# A nanobody against the epsilon subunit of DNA polymerase III

The target was the epsilon subunit of DNA polymerase III from Bacteroidota.

Target sequence: MQLGREENQWVFYPILPYFSRIFVYYFFIMFAIVDIETTGGAYDTSRITEIAILRHDGQKVIDSYQTLINPKCWIPGFITQLTGIDNQMVRDAPTFEEIADDVRRMTQNAAFVAHNVTFDYGFVRREFGRLDEYFDRDTLCTVRLSRKIFPGYKSYSLGNICRDLQIQHTNHHRAMGDAAATTLLFELLLQHDKQGLLKGWIL

Starting nanobody, numbered sequentially along the chain: QVQLVESGGGLVQAGDSLRLSCAASGRTSSLTLMGWFRQAPGKERERVASILLRSGLTDYADSVKGRFTISRDNAKRTLYLQMNTLKPEDTAVYYCAAQDEDYDEYWGQGTQVTVSS

Modelled complex:
Amino acid sequence: MQLGREENQWVFYPILPYFSRIFVYYFFIMFAIVDIETTGGAYDTSRITEIAILRHDGQKVIDSYQTLINPKCWIPGFITQLTGIDNQMVRDAPTFEEIADDVRRMTQNAAFVAHNVTFDYGFVRREFGRLDEYFDRDTLCTVRLSRKIFPGYKSYSLGNICRDLQIQHTNHHRAMGDAAATTLLFELLLQHDKQGLLKGWIL
Amino acid sequence: QVQLVESGGGLVQAGDSLRLSCAASGRTSSLTLMGWFRQAPGKERERVASILLRSGLTDYADSVKGRFTISRDNAKRTLYLQMNTLKPEDTAVYYCAAQDEDYDEYWGQGTQVTVSS
Repeated sequence: MQLGREENQWVFYPILPYFSRIFVYYFFIMFAIVDIETTGGAYDTSRITEIAILRHDGQKVIDSYQTLINPKCWIPGFITQLTGIDNQMVRDAPTFEEIADDVRRMTQNAAFVAHNVTFDYGFVRREFGRLDEYFDRDTLCTVRLSRKIFPGYKSYSLGNICRDLQIQHTNHHRAMGDAAATTLLFELLLQHDKQGLLKGWIL
Repeated sequence: QVQLVESGGGLVQAGDSLRLSCAASGRTSSLTLMGWFRQAPGKERERVASILLRSGLTDYADSVKGRFTISRDNAKRTLYLQMNTLKPEDTAVYYCAAQDEDYDEYWGQGTQVTVSS
């Protein structure tokens, strides 16, 4: 088997093998907390208008990225009323193709984490698909984790669960505001993961 | 909803190799994570190895790193643990386990591995 032999060169710094193991463990699994805004809810016809990504090592945020995105299509008025993002704001913003390298970098070697992850991950995958790229990441859903770790709430929408858990949530419906709230929720989930849903498997 | 059945355990000598298999059946398409755990008599169950099913990213306990390899065959819905250079301290009941996208856990019945010196 090849893995152990390749690791021997890395493990040959034996002065601090315990520290090397700890850093290697956290280095192998990272989290990218993602939130997006879109022109609508239909995956095949809607485009991303804003993205925020917070890269997290399991203890703290270590990098962040946020941008408006020119969706190359019209933003309906009801979306503007919800998000505050209008056609004028995105006209001079980069296209997804122009920022794809940053998204790739921020999500690489990391679990893709979002509140209702099927939505955000589905949109990001479709944007990369339009560039003829297969985007594939392991995902974690803070809605589903919250149902397991904090059962018994009426609603697990980001706004409602943040209110019920007393998590500060500002700039609702903007990507960085929602990503920051999701990050605080994610940290609370890690702190209360007594069953080891995450820490027992990959951390 | 998901059933896991381990096989391949047995009695071997120190230094030998052994390969464990775990056949998964049922609603396996929702599984996100699989792994091997072990429990020696009088000790707590510990994680041996895990694999994220989408990316193939693996992680190992320090005590087995470099000797054990987790892998799977998607077509056969089978998880493997290749155990090389076995030691008496590897003696335990080995359990296959899985987690789905709702973070529900599924466990096999376990298979005994005994390593004699």

All structures and outcomes here were computational predictions for the binding interface, and none was measured.

## CDR2 and the target's Asp138 loop

At first look, R54I seemed to improve predicted binding greatly. The binder's Arg54 had formed a salt bridge with target Asp136 and a hydrogen bond with Tyr121. Ile54 gave these up but still packed along Asp136, Arg137 and Asp138, and in a shifted pose its backbone hydrogen-bonded to Asp138. A compact side chain may have seated the loop better. This mutant became the template.

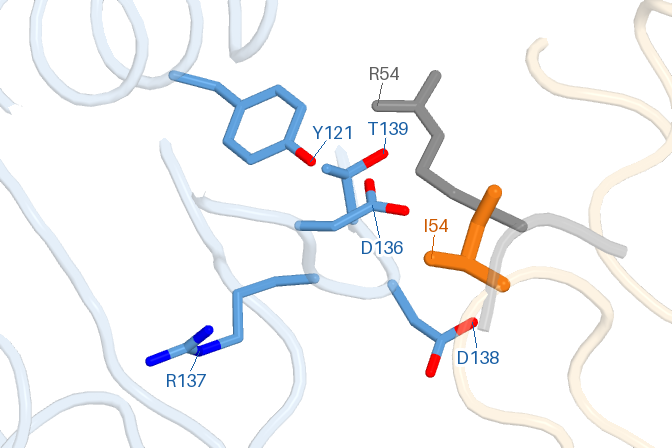
R54I beside target Tyr121 and Asp136 to Thr139, with the old side chain gray, the new one orange and target residues blue. Each close-up shows one of several predicted models, with close polar atoms joined by dashes; the description keeps to bonds found in a majority of the models.

S55R was expected to weaken the complex severely. The binder's Ser55 had hydrogen-bonded to target Asp138 through both backbone and side chain. With arginine, no reliable pose emerged. Its charge might have suited an aspartate, but its length probably did not, and serine stayed.

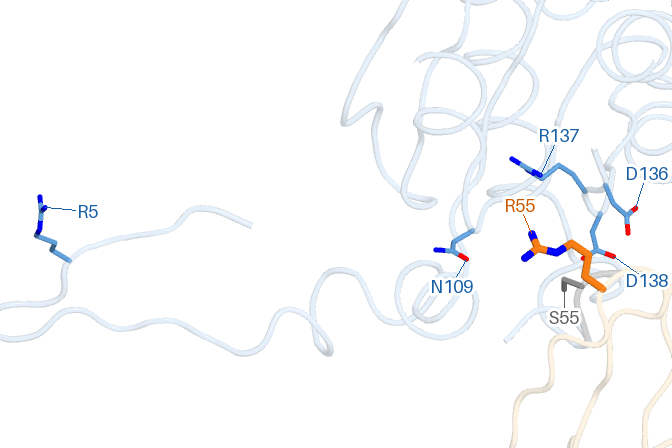
S55R near target Asn109 and Asp136 to Asp138.

Put simply, I54L made the modelled binder stick much less tightly. Leucine kept the packing on target Asp136 but lost Arg137 and Asp138, including the backbone hydrogen bond, while neighboring CDR2 residues moved onto target Phe27. Leucine and isoleucine are isomers, so isoleucine's branch close to the backbone probably mattered. It was retained.

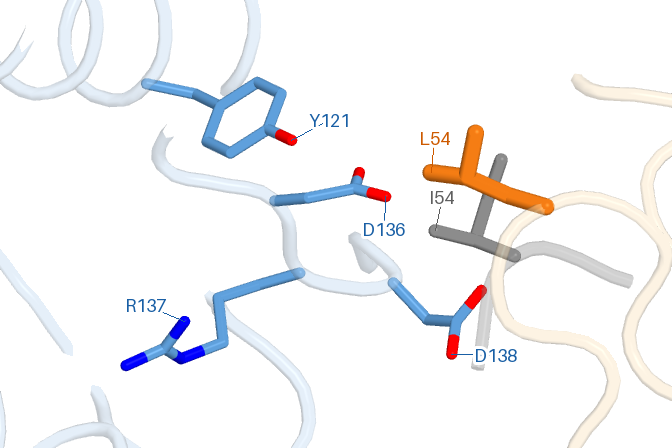
I54L beside target Asp136, Arg137 and Asp138.

## CDR2 and the target's terminal segments

The binder bearing S50H was predicted to engage the target far less tightly than the template. Its Ser50 had hydrogen-bonded to the backbone of target Trp201, whereas histidine found no lasting contact. The ring may have been too bulky for so close an approach, and the mutation was dropped.

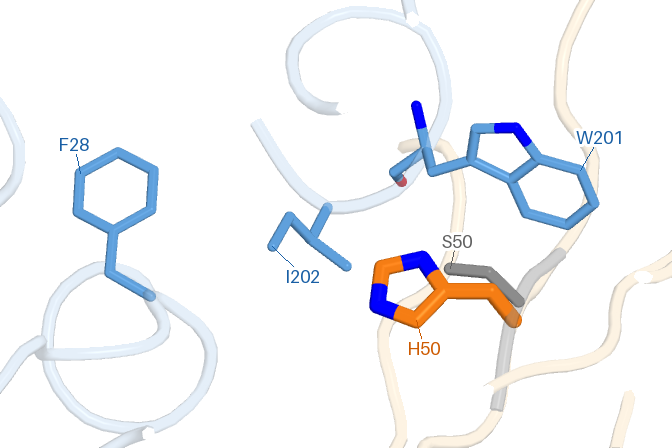
S50H near target Phe28, Trp201 and Ile202.

Against the template, D59L gave a better predicted binder. The binder's Asp59 had rested on target Phe28, a nonpolar partner that offers a carboxylate little. Leucine kept that contact and also reached target Ile202, plausibly burying more hydrophobic surface. This became the template.

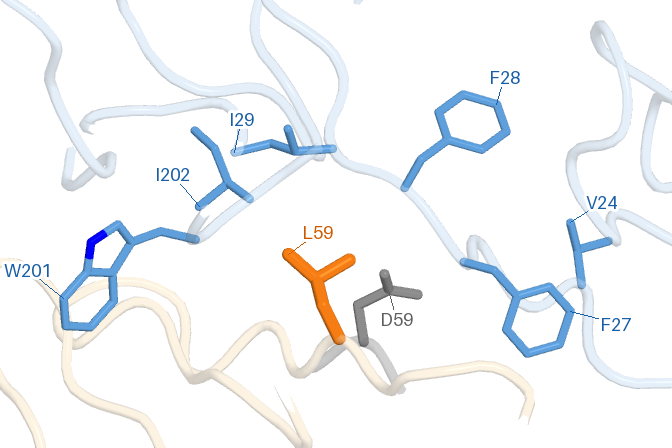
D59L among target Phe28, Ile29, Trp201 and Ile202.

## CDR3, CDR2 and the surface around the target's Arg144 helix

Mutant D104Y behaved as a poorer binder in the model. The binder's Asp104 had formed a salt bridge with target Lys148, which tyrosine only grazed. Losing the charge pair was the likely cost, and aspartate stayed.

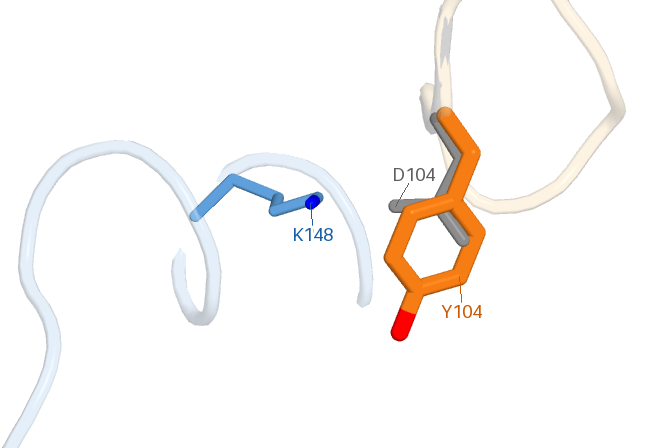
D104Y beside target Lys148.

L52I with Y103E appeared to hurt predicted binding badly. The binder's Leu52 had packed on target Ile29, Asp138 and Ile202. Its Tyr103 had lain against Leu140, Arg144 and Leu145 and hydrogen-bonded to the Cys141 backbone. The double mutant had no dependable pose, so neither mutation could be singled out, and both were discarded.

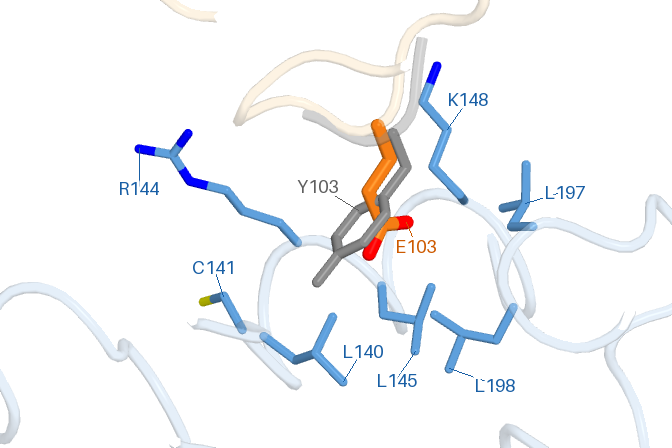
Y103E, laid onto the earlier design's pose, near target Leu140, Cys141, Arg144 and Leu145.

L52P with E105L was expected to strengthen the complex. In a shifted pose, the binder's Pro52 kept target Ile29 and Asp138 and traded Ile202 for Trp201. Leu105 gave up glutamate's contact with target Trp201, including a hydrogen bond, and packed on Leu197. Framework residues Phe37 and Arg47 moved from target Trp201 to Lys199 and the Ile202 backbone, respectively. Proline's rigidity or the new leucine pairing could have helped, and both mutations entered the template.

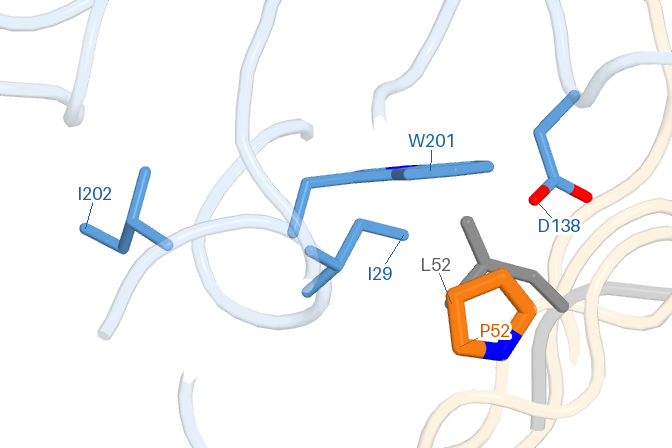
L52P among target Ile29, Asp138, Trp201 and Ile202.

With Y103V, the modelled binder stuck about as well as before. Valine lost tyrosine's contact with target Leu140 and its hydrogen bond to Cys141, but kept Arg144 and Leu145 and added Lys148. Packing on the helix was apparently enough. The template kept tyrosine.

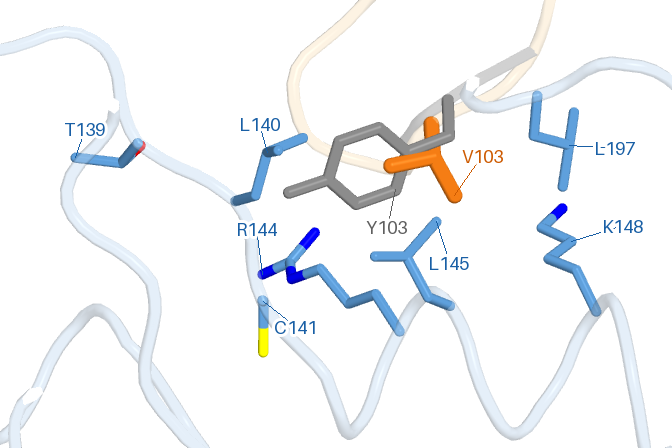
Y103V beside target Cys141, Arg144, Leu145 and Lys148.

## CDR1 and CDR2 between the target's Asp138 and Trp201

The binder bearing I54R and L57R was predicted to hold the target less tightly than the template. Its Arg54 regained the salt bridge with target Asp136 but sat near the like charge of Arg125. Its Arg57 still packed on target Asn109 and added a hydrogen bond to the Phe28 backbone, while Pro52 lost target Ile29. Repulsion or lost packing may have outweighed the new polar bonds. Neither mutation was kept.

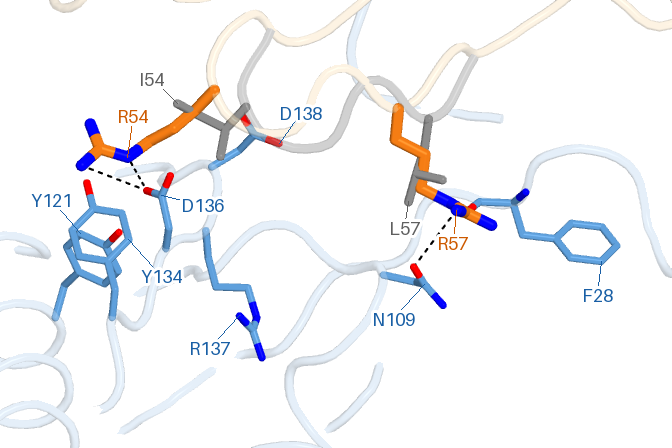
I54R and L57R near target Phe28, Asn109 and Asp136 to Asp138.

Compared with the template, L33Y with S55Y left a much poorer predicted binder. Binder residues Leu33, on target Gly200 and Trp201, and Ser55, on Asp138, both became large aromatics, and no credible pose was found. Crowding at either site was possible, and the pair was rejected.

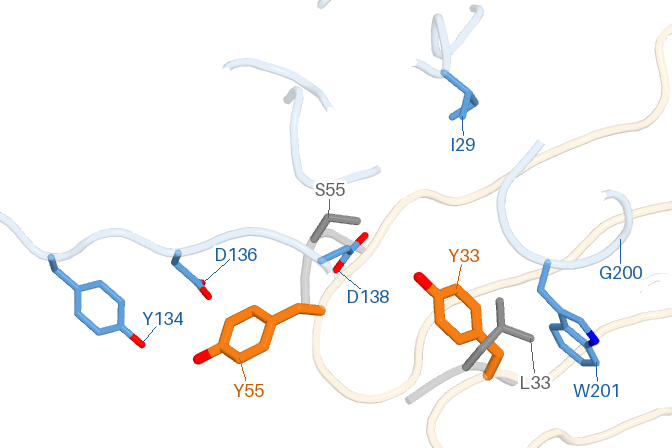
S55Y and L33Y near target Asp138, Gly200 and Trp201.

Mutant P52I modelled as a severely compromised binder. Isoleucine still touched target Asp138 and Trp201 but lost Ile29. The effect spread along the binder's CDR2, with Ile54 leaving target Asp136 and Arg137, and Leu57 leaving Asn109. This suggested that position 52 helped place the whole loop. Proline stayed.

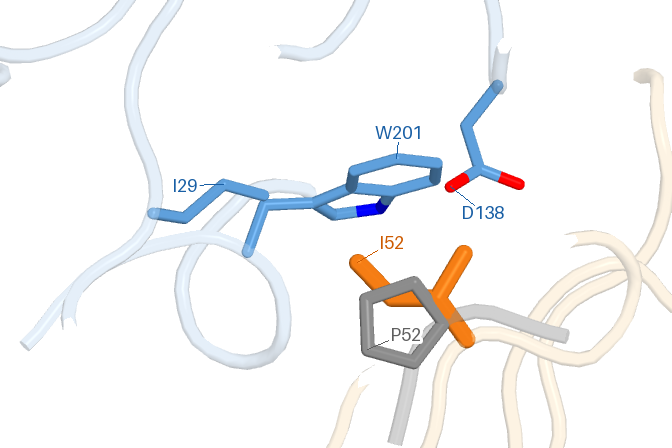
P52I among target Ile29, Asp138 and Trp201.

## The ends of CDR2 and CDR3

L59I with D104Y looked roughly neutral for predicted binding. The binder's Ile59 kept leucine's packing, by then on target Ile29 and Trp201, and added Leu203. Tyr104 lost the salt bridge to target Lys148 and made no stable contact. Since D104Y had hurt an earlier template, the extra packing may have offset it, though L59I was never tested alone. The template was unchanged.

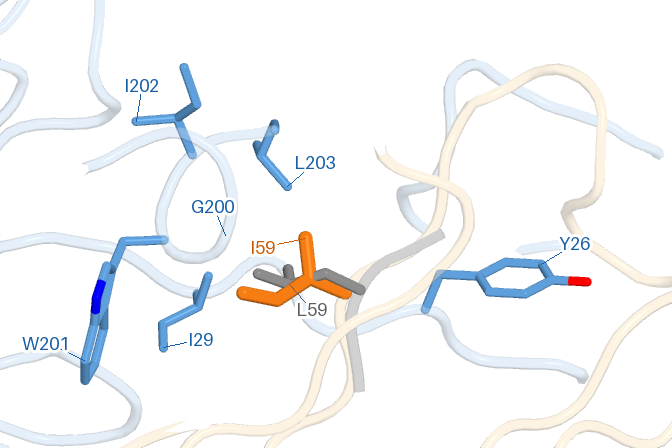
L59I near target Ile29, Trp201 and Leu203.

T58N with L59S was expected to weaken the complex. The binder's Thr58 had made no regular contact, and asparagine merely brushed target Phe27. Ser59 kept target Ile29 but lost Trp201. Reduced hydrophobic packing was a plausible cause, despite new contacts from the binder's Arg47 to target Lys199 and Gly200. Both mutations were set aside.

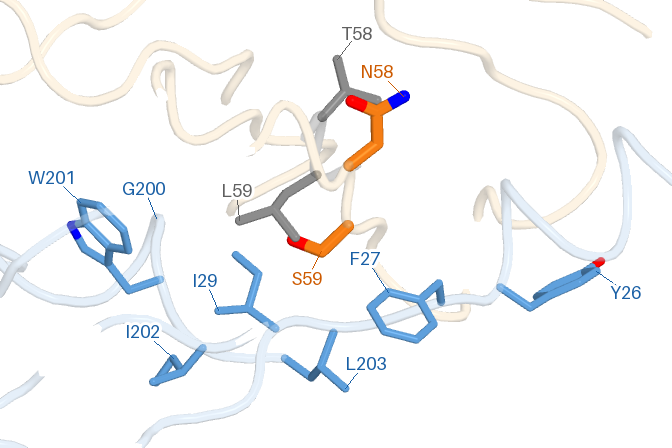
L59S and T58N near target Phe27, Ile29 and Trp201.

In short, Y103W left predicted binding about where it was. Tryptophan preserved tyrosine's contacts and extended to target Leu197 and Leu198, while the binder's Glu101 gained a salt bridge with target Arg144. The contacts did not explain why this brought no benefit. Tyrosine remained.

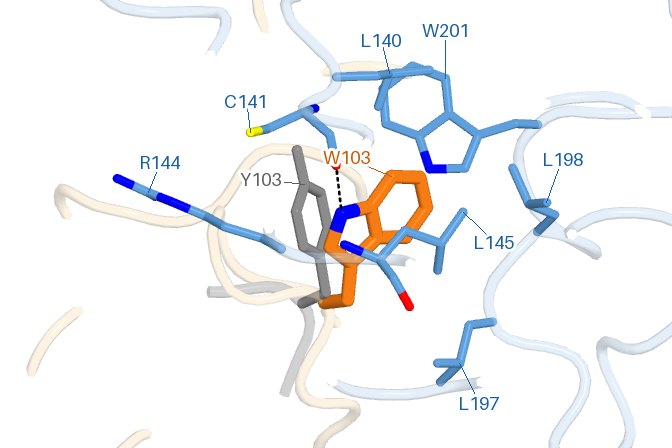
Y103W among target Leu140, Cys141, Arg144, Leu145, Leu197 and Leu198.

## The CDRs around the target's Trp201 and N-terminus

The binder bearing P52K and E101Y was predicted to engage far more weakly than the template. Its Tyr101, like the glutamate before it, scarcely reached target Arg144. Its Lys52 lost target Ile29, and Ile54 again left target Asp136 and Arg137. The resemblance to P52I pointed toward position 52 without proving it responsible. Neither mutation was adopted.

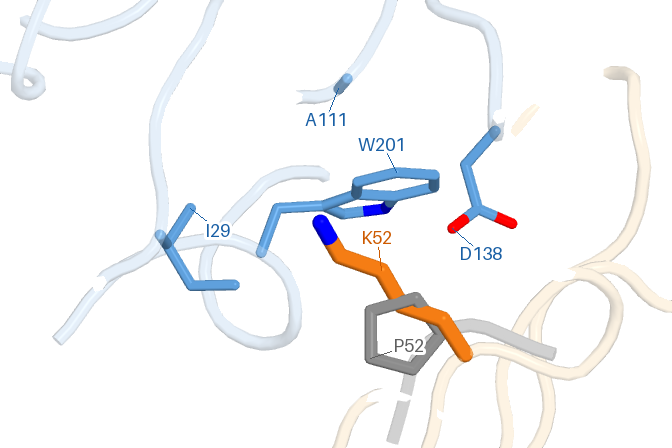
P52K near target Ile29, Asp138 and Trp201.

Relative to the template, L33Y alone gave a poorer predicted binder. Tyrosine packed on target Gly200 and Trp201 as leucine had, and the binder's Thr32 gained contact with Trp201, so the contacts did not account for the decline. Leucine stayed. The milder result suggested that S55Y had contributed to the earlier double mutant's loss of pose.

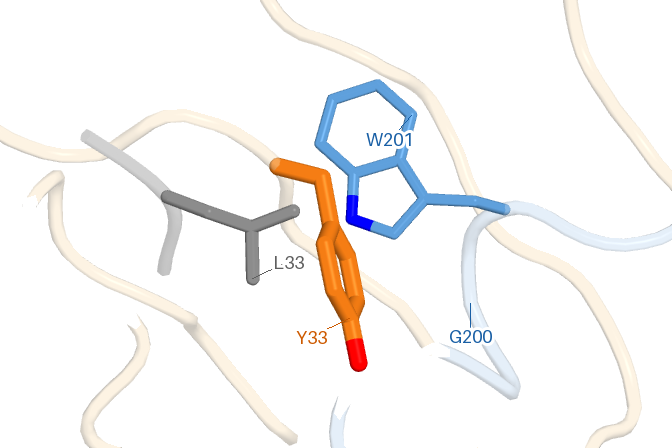
L33Y against target Gly200 and Trp201.

Mutant T58F behaved as a weaker binder in the prediction. Where the binder's threonine had no steady partner, phenylalanine packed on target Glu6 and Gln9, and the pose shifted. These polar residues probably offered the ring too little to repay the movement. Threonine was kept.

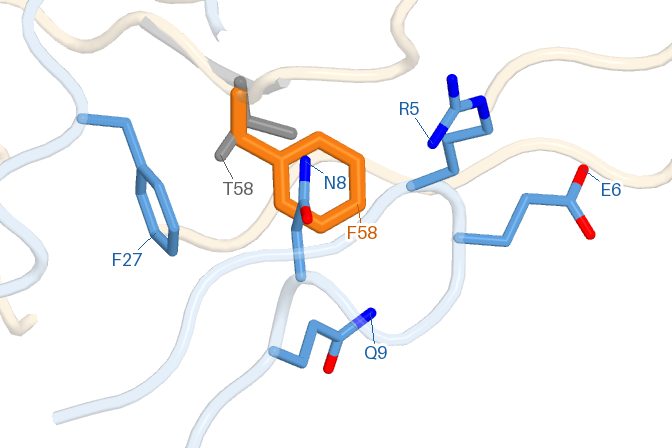
T58F near target Glu6 and Gln9, with the old binder laid onto the new pose.

## What the target wants from a binder

The best design carried L52P, R54I, D59L and E105L. It was predicted to bind far better than the starting nanobody, with a confidently modelled interface.

Final sequence: QVQLVESGGGLVQAGDSLRLSCAASGRTSSLTLMGWFRQAPGKERERVASIPLISGLTLYADSVKGRFTISRDNAKRTLYLQMNTLKPEDTAVYYCAAQDEDYDLYWGQGTQVTVSS

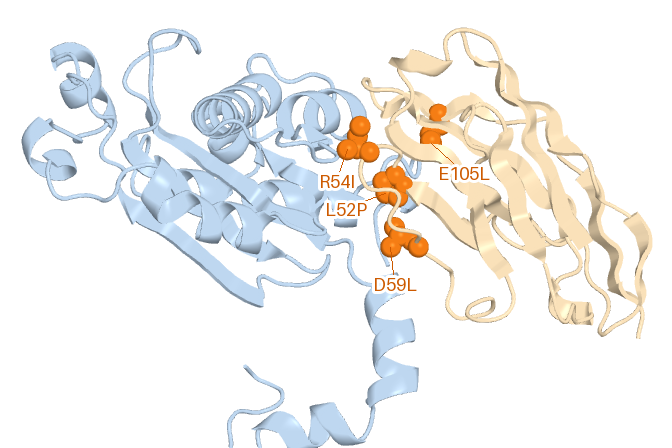
The final complex, with the target pale blue, the binder pale orange and side chains that differ from the start as orange spheres.

The predictions favored a closely fitted CDR2. Isoleucine at binder position 54 lay along target Asp136 to Asp138, while small, polar serines at 55 and 50 hydrogen-bonded to target Asp138 and the Gly200 backbone. Proline at 52, which arrived together with Leu105, sat against target Ile29, Asp138 and Trp201.

Around the target's C-terminal segment, the predictions favored aliphatic side chains: leucine at binder position 33, leucine or perhaps isoleucine at 59, and possibly leucine at 105. On the target's helix, binder position 103 accepted tyrosine, valine or tryptophan, while aspartate at 104 suited target Lys148.

The predictions argued against bulky residues at binder positions 50 and 55, leucine or arginine at 54, isoleucine and probably lysine at 52, tyrosine at 33 and phenylalanine at 58. Added contacts alone did not ensure better predicted binding, and mutants that pulled the binder's CDR2 away from the target's Asp138 loop fared especially poorly.